Interviewer: A tyrosine sits in a loop between two lysines, at a site crowded with positive charge. It belongs to our target, a RinA family phage transcriptional regulator from Halobacteroidaceae, and we start from a 65-residue minibinder.

Target: MRQVEKVLYAYRDLKRASKRLRRRACTINDGIKSGYKAADIIPGRLSAVCYGGGQQENSAVIKDELLRIANKADELRKKVREDIEELKEEDPEFGEEMAIVIELKYFKKYKNKMIERKLLISERTLYRRRNNALEFLEKKELHLLCGEIMSLI

Starting binder: SEEEFREEFLRLIDQLTDEQLLDLRNEFLDVDDGYVDDEDIENLLEFYVDDREFYESVKERIKNQ

The predicted pose of the binder on its target:
Amino acid sequence: MRQVEKVLYAYRDLKRASKRLRRRACTINDGIKSGYKAADIIPGRLSAVCYGGGQQENSAVIKDELLRIANKADELRKKVREDIEELKEEDPEFGEEMAIVIELKYFKKYKNKMIERKLLISERTLYRRRNNALEFLEKKELHLLCGEIMSLI
Amino acid sequence: SEEEFREEFLRLIDQLTDEQLLDLRNEFLDVDDGYVDDEDIENLLEFYVDDREFYESVKERIKNQ
């Protein structure tokens, strides 16, 4: 799998993780005495966040760390979105369709046949739109985010 | 309206078993999770609004319970 594709697929994971982290941060703020549990910590994609502190960490420190990581995830998603907006501007004829293909394929995770059906395009056209979009995003060096994203998830 | 489609879709999928809902998600989305989350539901709804064949598939699954 191309590194740019790994970055694009990670968008969904970053979005879901940010939502969970913010929800847990809100729970800590609302119910410090009500039983925030370690089992509610996200297992896996952002697990390094969940295991960073020692005994001296309190609810406020944990909340701040959860929000910091959620904000970082959102910042990375924003960088991905900015490059997709540039894709739309760079190709007046097909840029909008290429951006939609990236959204459906990688962010919403539609199967190829469902994308073809939704957009009323052939398998060949879907292949060309996807590849052209990936080449543009590689020119924008989007694939270089892969290391930072993988260190976060 | 889209709100009416949303309410209809949510009502229909509530009639599906967990296994049926997972099978529906796996037919249209390339997600590896063993459960269907809110984002999956939103993505299926977006497809439901635009695609008559998908709409009929949901209704057919309910009838075949």
């Amino acid at each position: 799998m191309r590194q740019v594709e790994k970055v694009l697929y990670a968008y969904r994971d970053l979005k879901r993780a940010s939502k969970r982290l913010r929800r847990r941060a809100c729970t800590i703020n609302d119910g410090i005495k009500s039983g925030y549990k370690a089992a509610d910590i996200i297992p896996g994609r952002l697990s390094a966040v969940c295991y960073g502190g020692g005994q001296q960490e309190n609810s406020a420190v944990i909340k701040d760390e959860l929000l910091r990581i959620a904000n970082k995830a959102d910042e990375l998603r924003k960088k991905v979105r900015e490059d997709i907006e540039e894709l739309k501007e760079e190709d007046p004829e097909f840029g909008e369709e290429m951006a939609i293909v990236i959204e459906l394929k990688y962010f919403k995770k539609y199967k190829n046949k469902m994308i073809e059906r939704k957009l009323l395009i052939s398998e060949r056209t879907l292949y060309r739109r996807r590849n052209n979009a990936l080449e543009f995003l590689e020119k924008k060096e989007l694939h270089l985010l892969c290391g930072e994203i993988m260190s976060l998830i | 309206s889209e709100e009416e489609f949303r309410e209809e879709f949510l009502r229909l999928i509530d009639q599906l078993t967990d296994e049926q809902l997972l099978d529906l998600r796996n037919e249209f989305l390339d997600v590896d999770d063993g459960y269907v989350d809110d984002e999956d539901i939103e993505n299926l709804l977006e497809f439901y609004v635009d695609d008559r064949e998908f709409y009929e598939s949901v209704k057919e699954r309910i009838k075949n319970q």

How do they meet?

Designer: That tyrosine is the target's Tyr110. A binder loop runs alongside it, making backbone hydrogen bonds with the target's Lys109 and Lys111. Acidic binder residues face the target's Arg12, Lys15, Arg16, Lys108, Arg117 and Lys118, while the binder's Phe28 and Phe47 rest against the target's Met114. All structures and binding effects here are computed, not measured.

Interviewer: What happens when the binder takes Glu27 to Lys and Phe54 to Asp?

Designer: Predicted binding is unchanged, so the starting design remains the running best. Position 27 only grazes the target either way. Asp54 gains a salt bridge to the target's Arg117 while the binder's Glu53 loses its own, possibly an even trade.

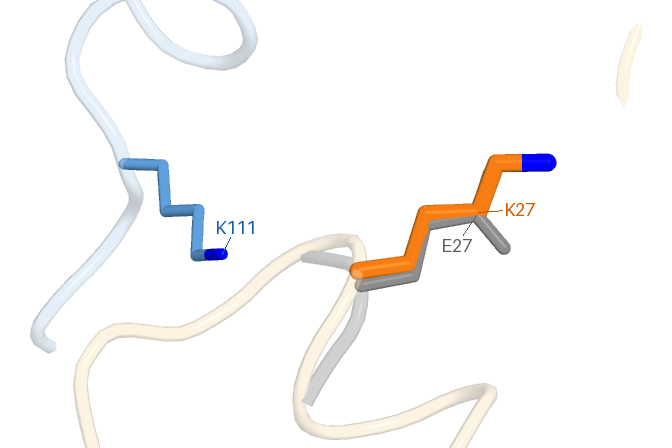
Glu27 to Lys near the target's Lys111, with the old side chain gray, the new one orange and target residues blue. Throughout, dashed lines are the polar contacts of just the one model drawn; only those that persist from model to model count as bonds in the text.

Interviewer: And Leu29 to Met, in the binder's loop?

Designer: This mutant is predicted to bind better and becomes the running best. Both side chains lie against the target's Tyr110, so that contact alone doesn't explain the gain. Flexible methionine may let its neighbors settle differently: the binder's Asp30 now leans on the target's Lys111, and Asn43 on Tyr110.

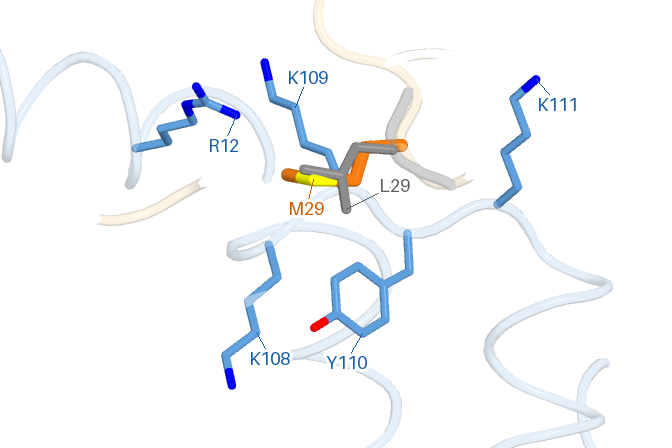
Leu29 to Met beside the target's Tyr110 and nearby basic residues.

Interviewer: Further along that loop, Asp32 to Pro with Asp33 to Glu?

Designer: The pair is predicted to be neutral and is not kept. Position 32 goes from no lasting contact to brushing the target's Lys109. Glu33 preserves aspartate's salt bridges to the target's Arg12 and Arg16, though it also approaches the negative Asp13 there. Either acid seems to serve.

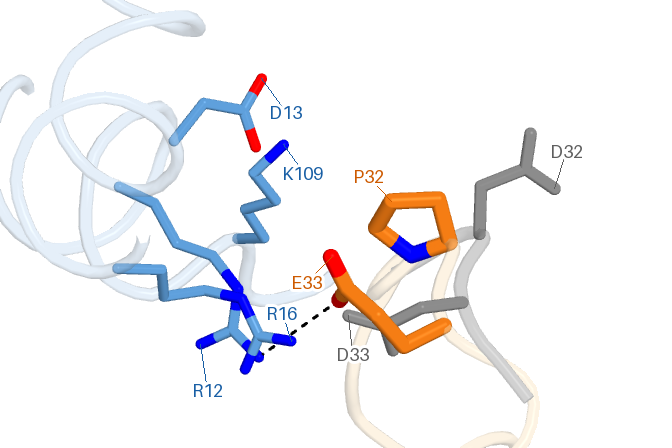
Asp32 to Pro and Asp33 to Glu, with the target's Arg12, Asp13, Arg16 and Lys109.

Interviewer: What about Glu53 to His, in the fourth helix?

Designer: Predicted binding stays about level, and the running best stands. Histidine still rests on the target's Arg117 but gives up the salt bridge, which suggests that this charge pair is dispensable.

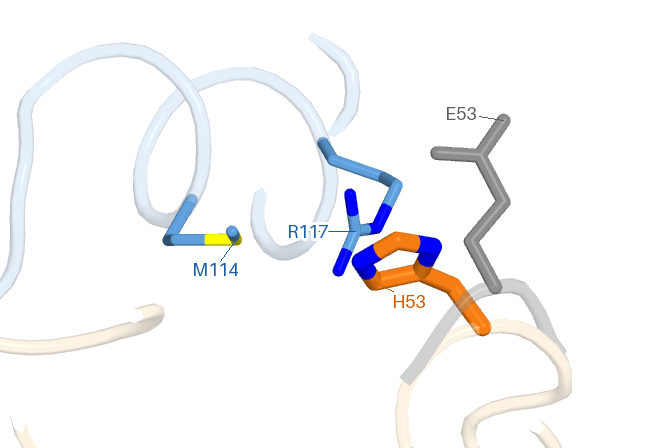
Glu53 to His near the target's Met114 and Arg117.

Interviewer: Asn26 to Asp, in the second helix?

Designer: It is predicted to bind about as well, so Asn26 stays. This position hydrogen-bonds to the target's Lys111 through the backbone, which either residue can do.

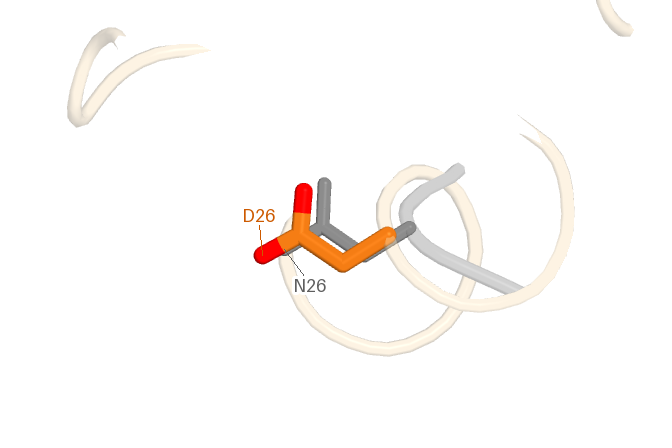
Asn26 to Asp, with no target residue close enough to be drawn.

Interviewer: How does Glu27 to Tyr fare with Asp37 to Phe?

Designer: It is a far poorer predicted binder and is dropped. No reliable bound arrangement emerges, so the new contacts are unknown. Glu27 was peripheral, whereas Asp37 paired with the target's Arg16. Losing that acid is a plausible cause, but the replacements aren't separated.

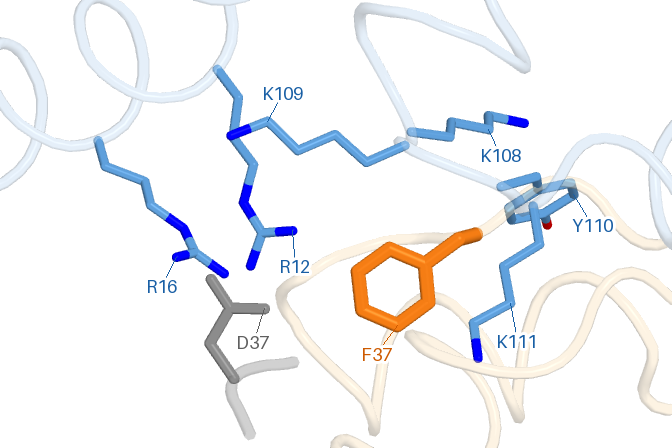
Asp37 to Phe, laid onto the earlier design's pose, with target residues including Arg12 and Arg16.

Interviewer: In the third helix, Asp40 to Trp and Asn43 to Asp?

Designer: Predicted binding is sharply reduced, and neither is kept. Asp40 formed salt bridges with the target's Arg12 and Arg16, while tryptophan merely skims Arg12. Asp43 gains a salt bridge to the target's Lys108 but no longer nestles against Tyr110. Either loss could matter.

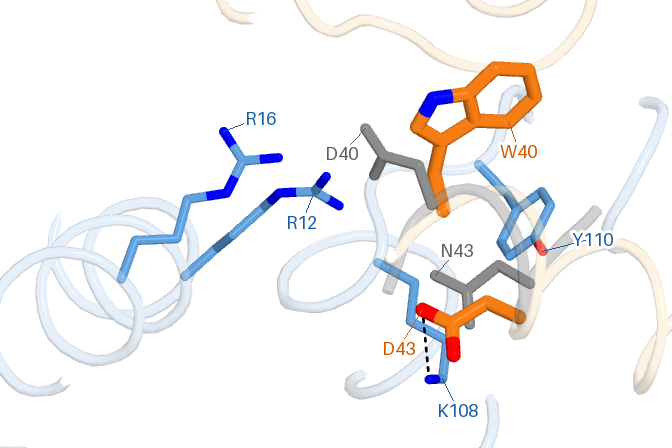
Asp40 to Trp and Asn43 to Asp, with the target's Arg12, Arg16, Lys108 and Tyr110.

Interviewer: Phe28 to Met together with Glu39 to Pro?

Designer: This mutant is predicted to bind much worse and is set aside. Its placement on the target is uncertain. Phe28 lay against the target's Met114, and Glu39 paired with its Lys15. Proline removes that charge and may disturb the third helix, though either replacement could be responsible.

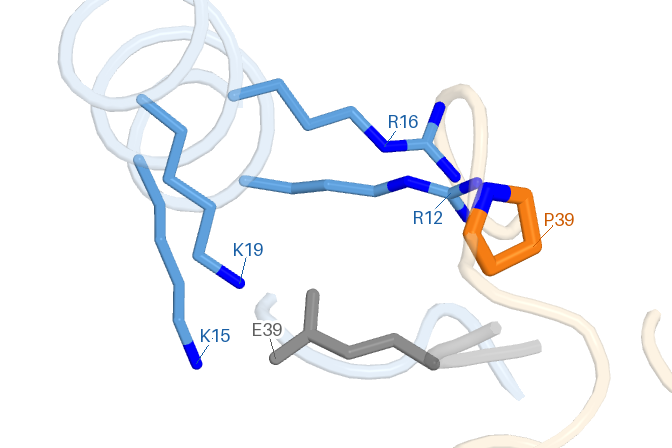
Glu39 to Pro, laid onto the earlier design's pose, with the target's Arg12, Lys15, Arg16 and Lys19.

Interviewer: What does Phe54 to Trp do?

Designer: It is predicted to be neutral, leaving the running best in place. The larger ring settles onto the target's Met114 and Arg117, where phenylalanine only brushed Arg117. Meanwhile the binder's Glu46 loses its bonds to the target's Tyr110 and Lys118, perhaps cancelling the gain.

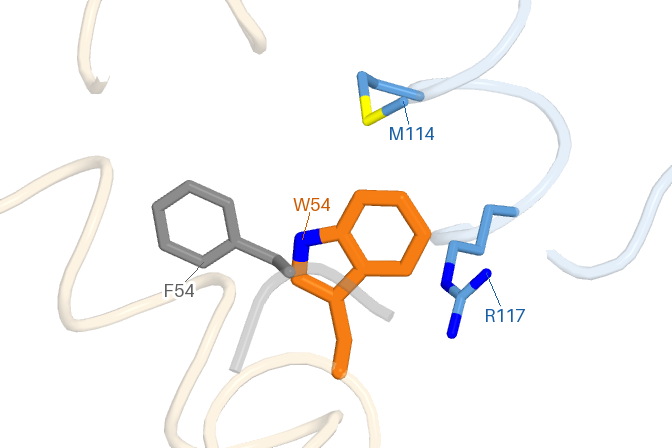
Phe54 to Trp beside the target's Met114 and Arg117.

Interviewer: Now Asn26 to Asp with Asp33 to Arg?

Designer: The mutant is a poorer predicted binder and isn't retained. Asp26 keeps its backbone bond and made no difference alone, which points to Arg33. It puts a positive charge beside the target's Arg12 and Arg16, presumably exchanging salt bridges for repulsion.

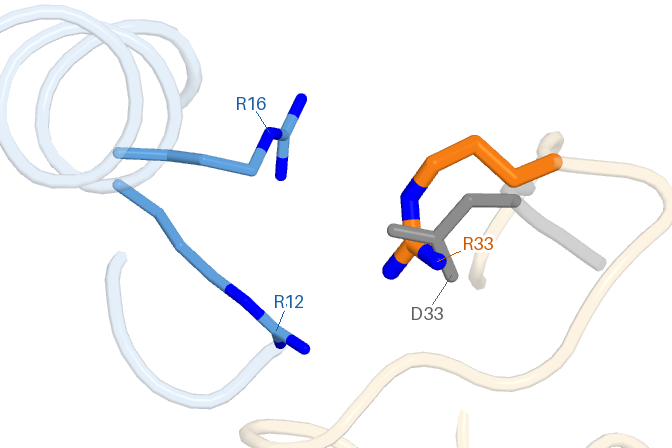
Asp33 to Arg facing the target's Arg12 and Arg16.

Interviewer: And Asp33 to Arg with Val49 to Ile?

Designer: That combination is predicted to be strongly deleterious, so it is discarded. There is no trustworthy complex to inspect. The charge reversal is again suspect, but since Val49 had no lasting target contact, the contacts don't explain why this drop is larger.

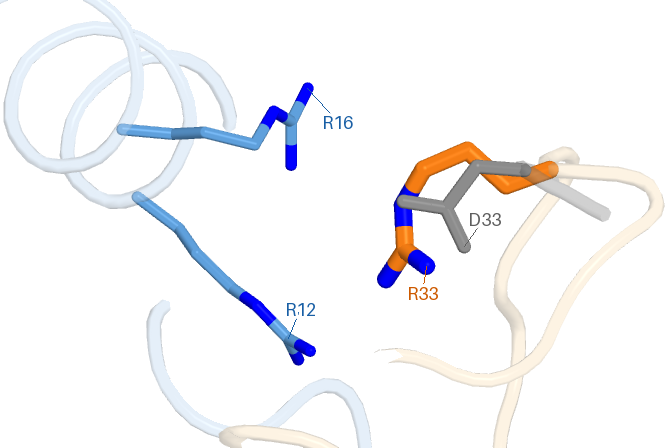
Asp33 to Arg, with the target's Arg12 and Arg16.

Interviewer: Phe47 to Ile, in the third helix?

Designer: Predicted binding is essentially unchanged, and Phe47 stays. Isoleucine still meets the target's Tyr110 and Met114, though not Lys118. An aromatic ring appears unnecessary here.

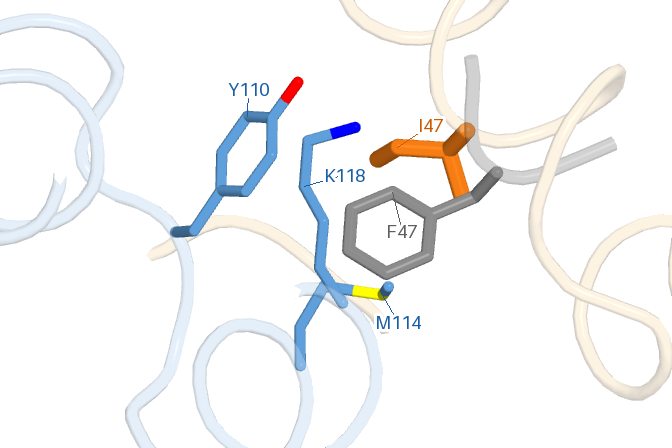
Phe47 to Ile among the target's Tyr110, Met114 and Lys118.

Interviewer: What about Asn43 to Ile with Phe54 to Trp?

Designer: Predicted binding is improved, and both join Met29 in the running best. Ile43 gives up asparagine's backbone hydrogen bond to the target's Tyr110 but lies against that residue and Lys108. A nonpolar side chain plausibly suits the ring and the lysine's hydrocarbon stem. Trp54 again covers the target's Met114 and Arg117. Since it was neutral alone, Ile43 seems to make the difference, by itself or in partnership.

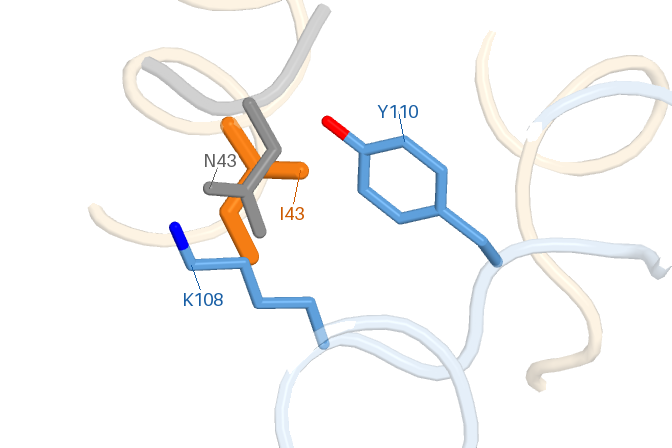
Asn43 to Ile beside the target's Lys108 and Tyr110.

Interviewer: Asp50 to Ile, near the third helix's end?

Designer: It is predicted to bind worse and is not adopted. A salt bridge to the target's Lys118 gives way to nonpolar contact with Arg117 and Lys118. The binder's Phe47 also loses touch with Lys118, and Phe28 with the target's Tyr110, so the new side chain may fit poorly among these neighbors.

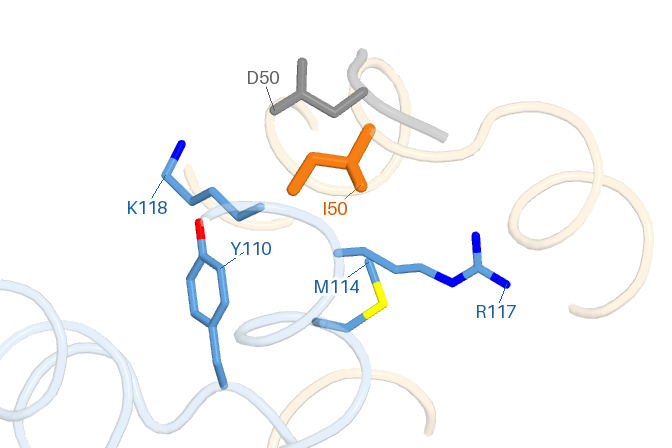
Asp50 to Ile, with the old binder laid onto the new pose, near the target's Tyr110, Met114, Arg117 and Lys118.

Interviewer: Back in the loop, Met29 to Tyr?

Designer: Predicted binding is greatly reduced, so methionine stays. By now Met29 only lightly touches the target's Arg12 and its stretch from Lys108 to Lys111. Tyrosine does much the same but misses Tyr110, and the binder's Val31 and Asp33 both lose hold of Arg12. The rigid ring may displace the loop.

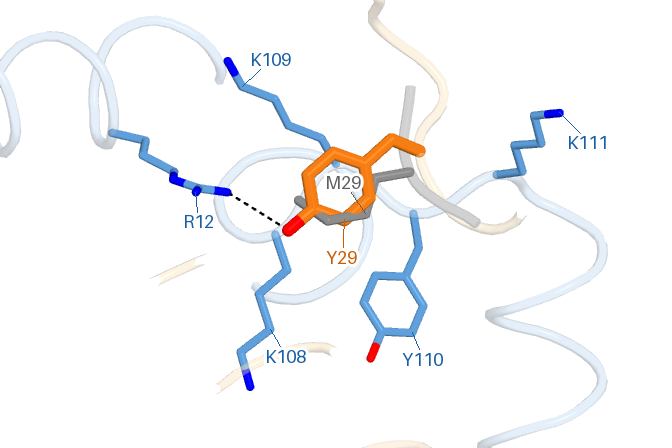
Met29 to Tyr near the target's Arg12 and Lys108 through Lys111.

Interviewer: Asp33 to Tyr with Trp54 to Asn?

Designer: This is a much poorer predicted binder, and the running best holds. Tyr33 offers the target's Arg12 and Arg16 hydrogen bonds in place of salt bridges. Asn54 still meets the target's Arg117 but leaves Met114. The lost charge fits the earlier results at position 33, though both replacements may contribute.

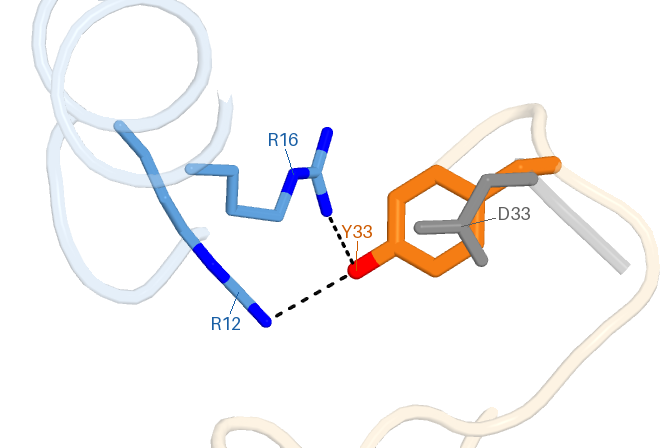
Asp33 to Tyr facing the target's Arg12 and Arg16.

Interviewer: And Phe47 to Ala with Asp50 to Ile?

Designer: Together they are predicted to be beneficial, giving a new running best. Phe47 spanned the target's Tyr110, Met114, Arg117 and Lys118, while alanine touches only Met114. Ile50 again forfeits the salt bridge to Lys118 and meets Arg117 and Lys118, but now reaches Met114 too, as does the binder's Ile43. Because Ile50 alone was unfavorable, removing the ring probably lets the helix sit closer. Ala47 isn't tested alone.

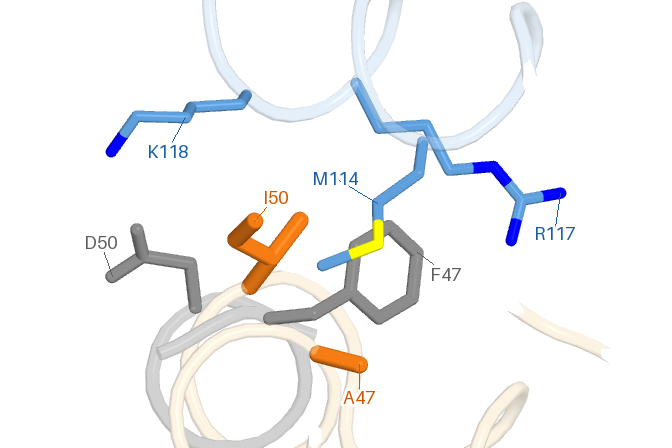
Phe47 to Ala and Asp50 to Ile, with the old binder laid onto the new pose, beside the target's Met114, Arg117 and Lys118.

Interviewer: Which design is best overall?

Designer: That last mutant, carrying Met29, Ile43, Ala47, Ile50 and Trp54. It is predicted to bind far better than the start, with a confidently modelled interface.

Final binder: SEEEFREEFLRLIDQLTDEQLLDLRNEFMDVDDGYVDDEDIEILLEAYVIDREWYESVKERIKNQ

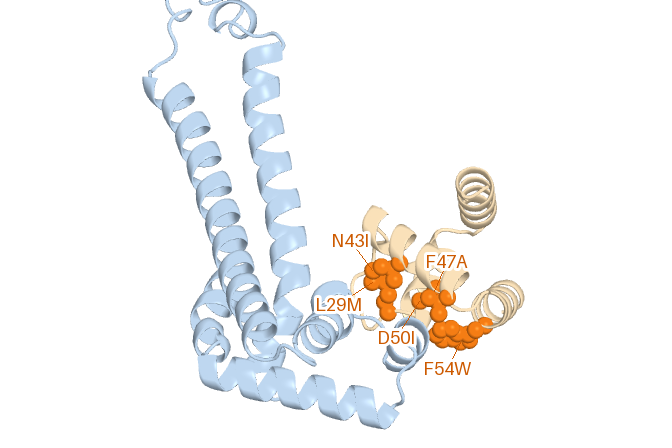
The final complex, with the target pale blue, the binder pale orange and side chains that differ from the start as orange spheres.

Interviewer: What does this target want from a binder?

Designer: The predictions favor acids facing the target's Arg12, Lys15 and Arg16. The evidence is clearest at binder position 33, where Asp or Glu serves. Asp37, Glu39 and Asp40 also look worth keeping, although each was replaced only in a pair. The binder's Asn26, Phe28 and Asp30 hold the target's Lys109 and Lys111 through backbone bonds, and position 29 between them favors methionine over leucine or tyrosine.

Around the target's Tyr110 and Met114, the predictions favor nonpolar side chains that fit together: Ile43, and Ile50 paired with a small Ala47, flanked by Phe28 and the more exchangeable Trp54. The binder's Glu46 and Asp51 supply salt bridges to the target's Lys118 and Arg117. The predictions argue against a positive charge at 33, aromatics in place of the acids facing the target's Arg12 and Arg16, tyrosine at 29, and Ile50 beside a bulky Phe47.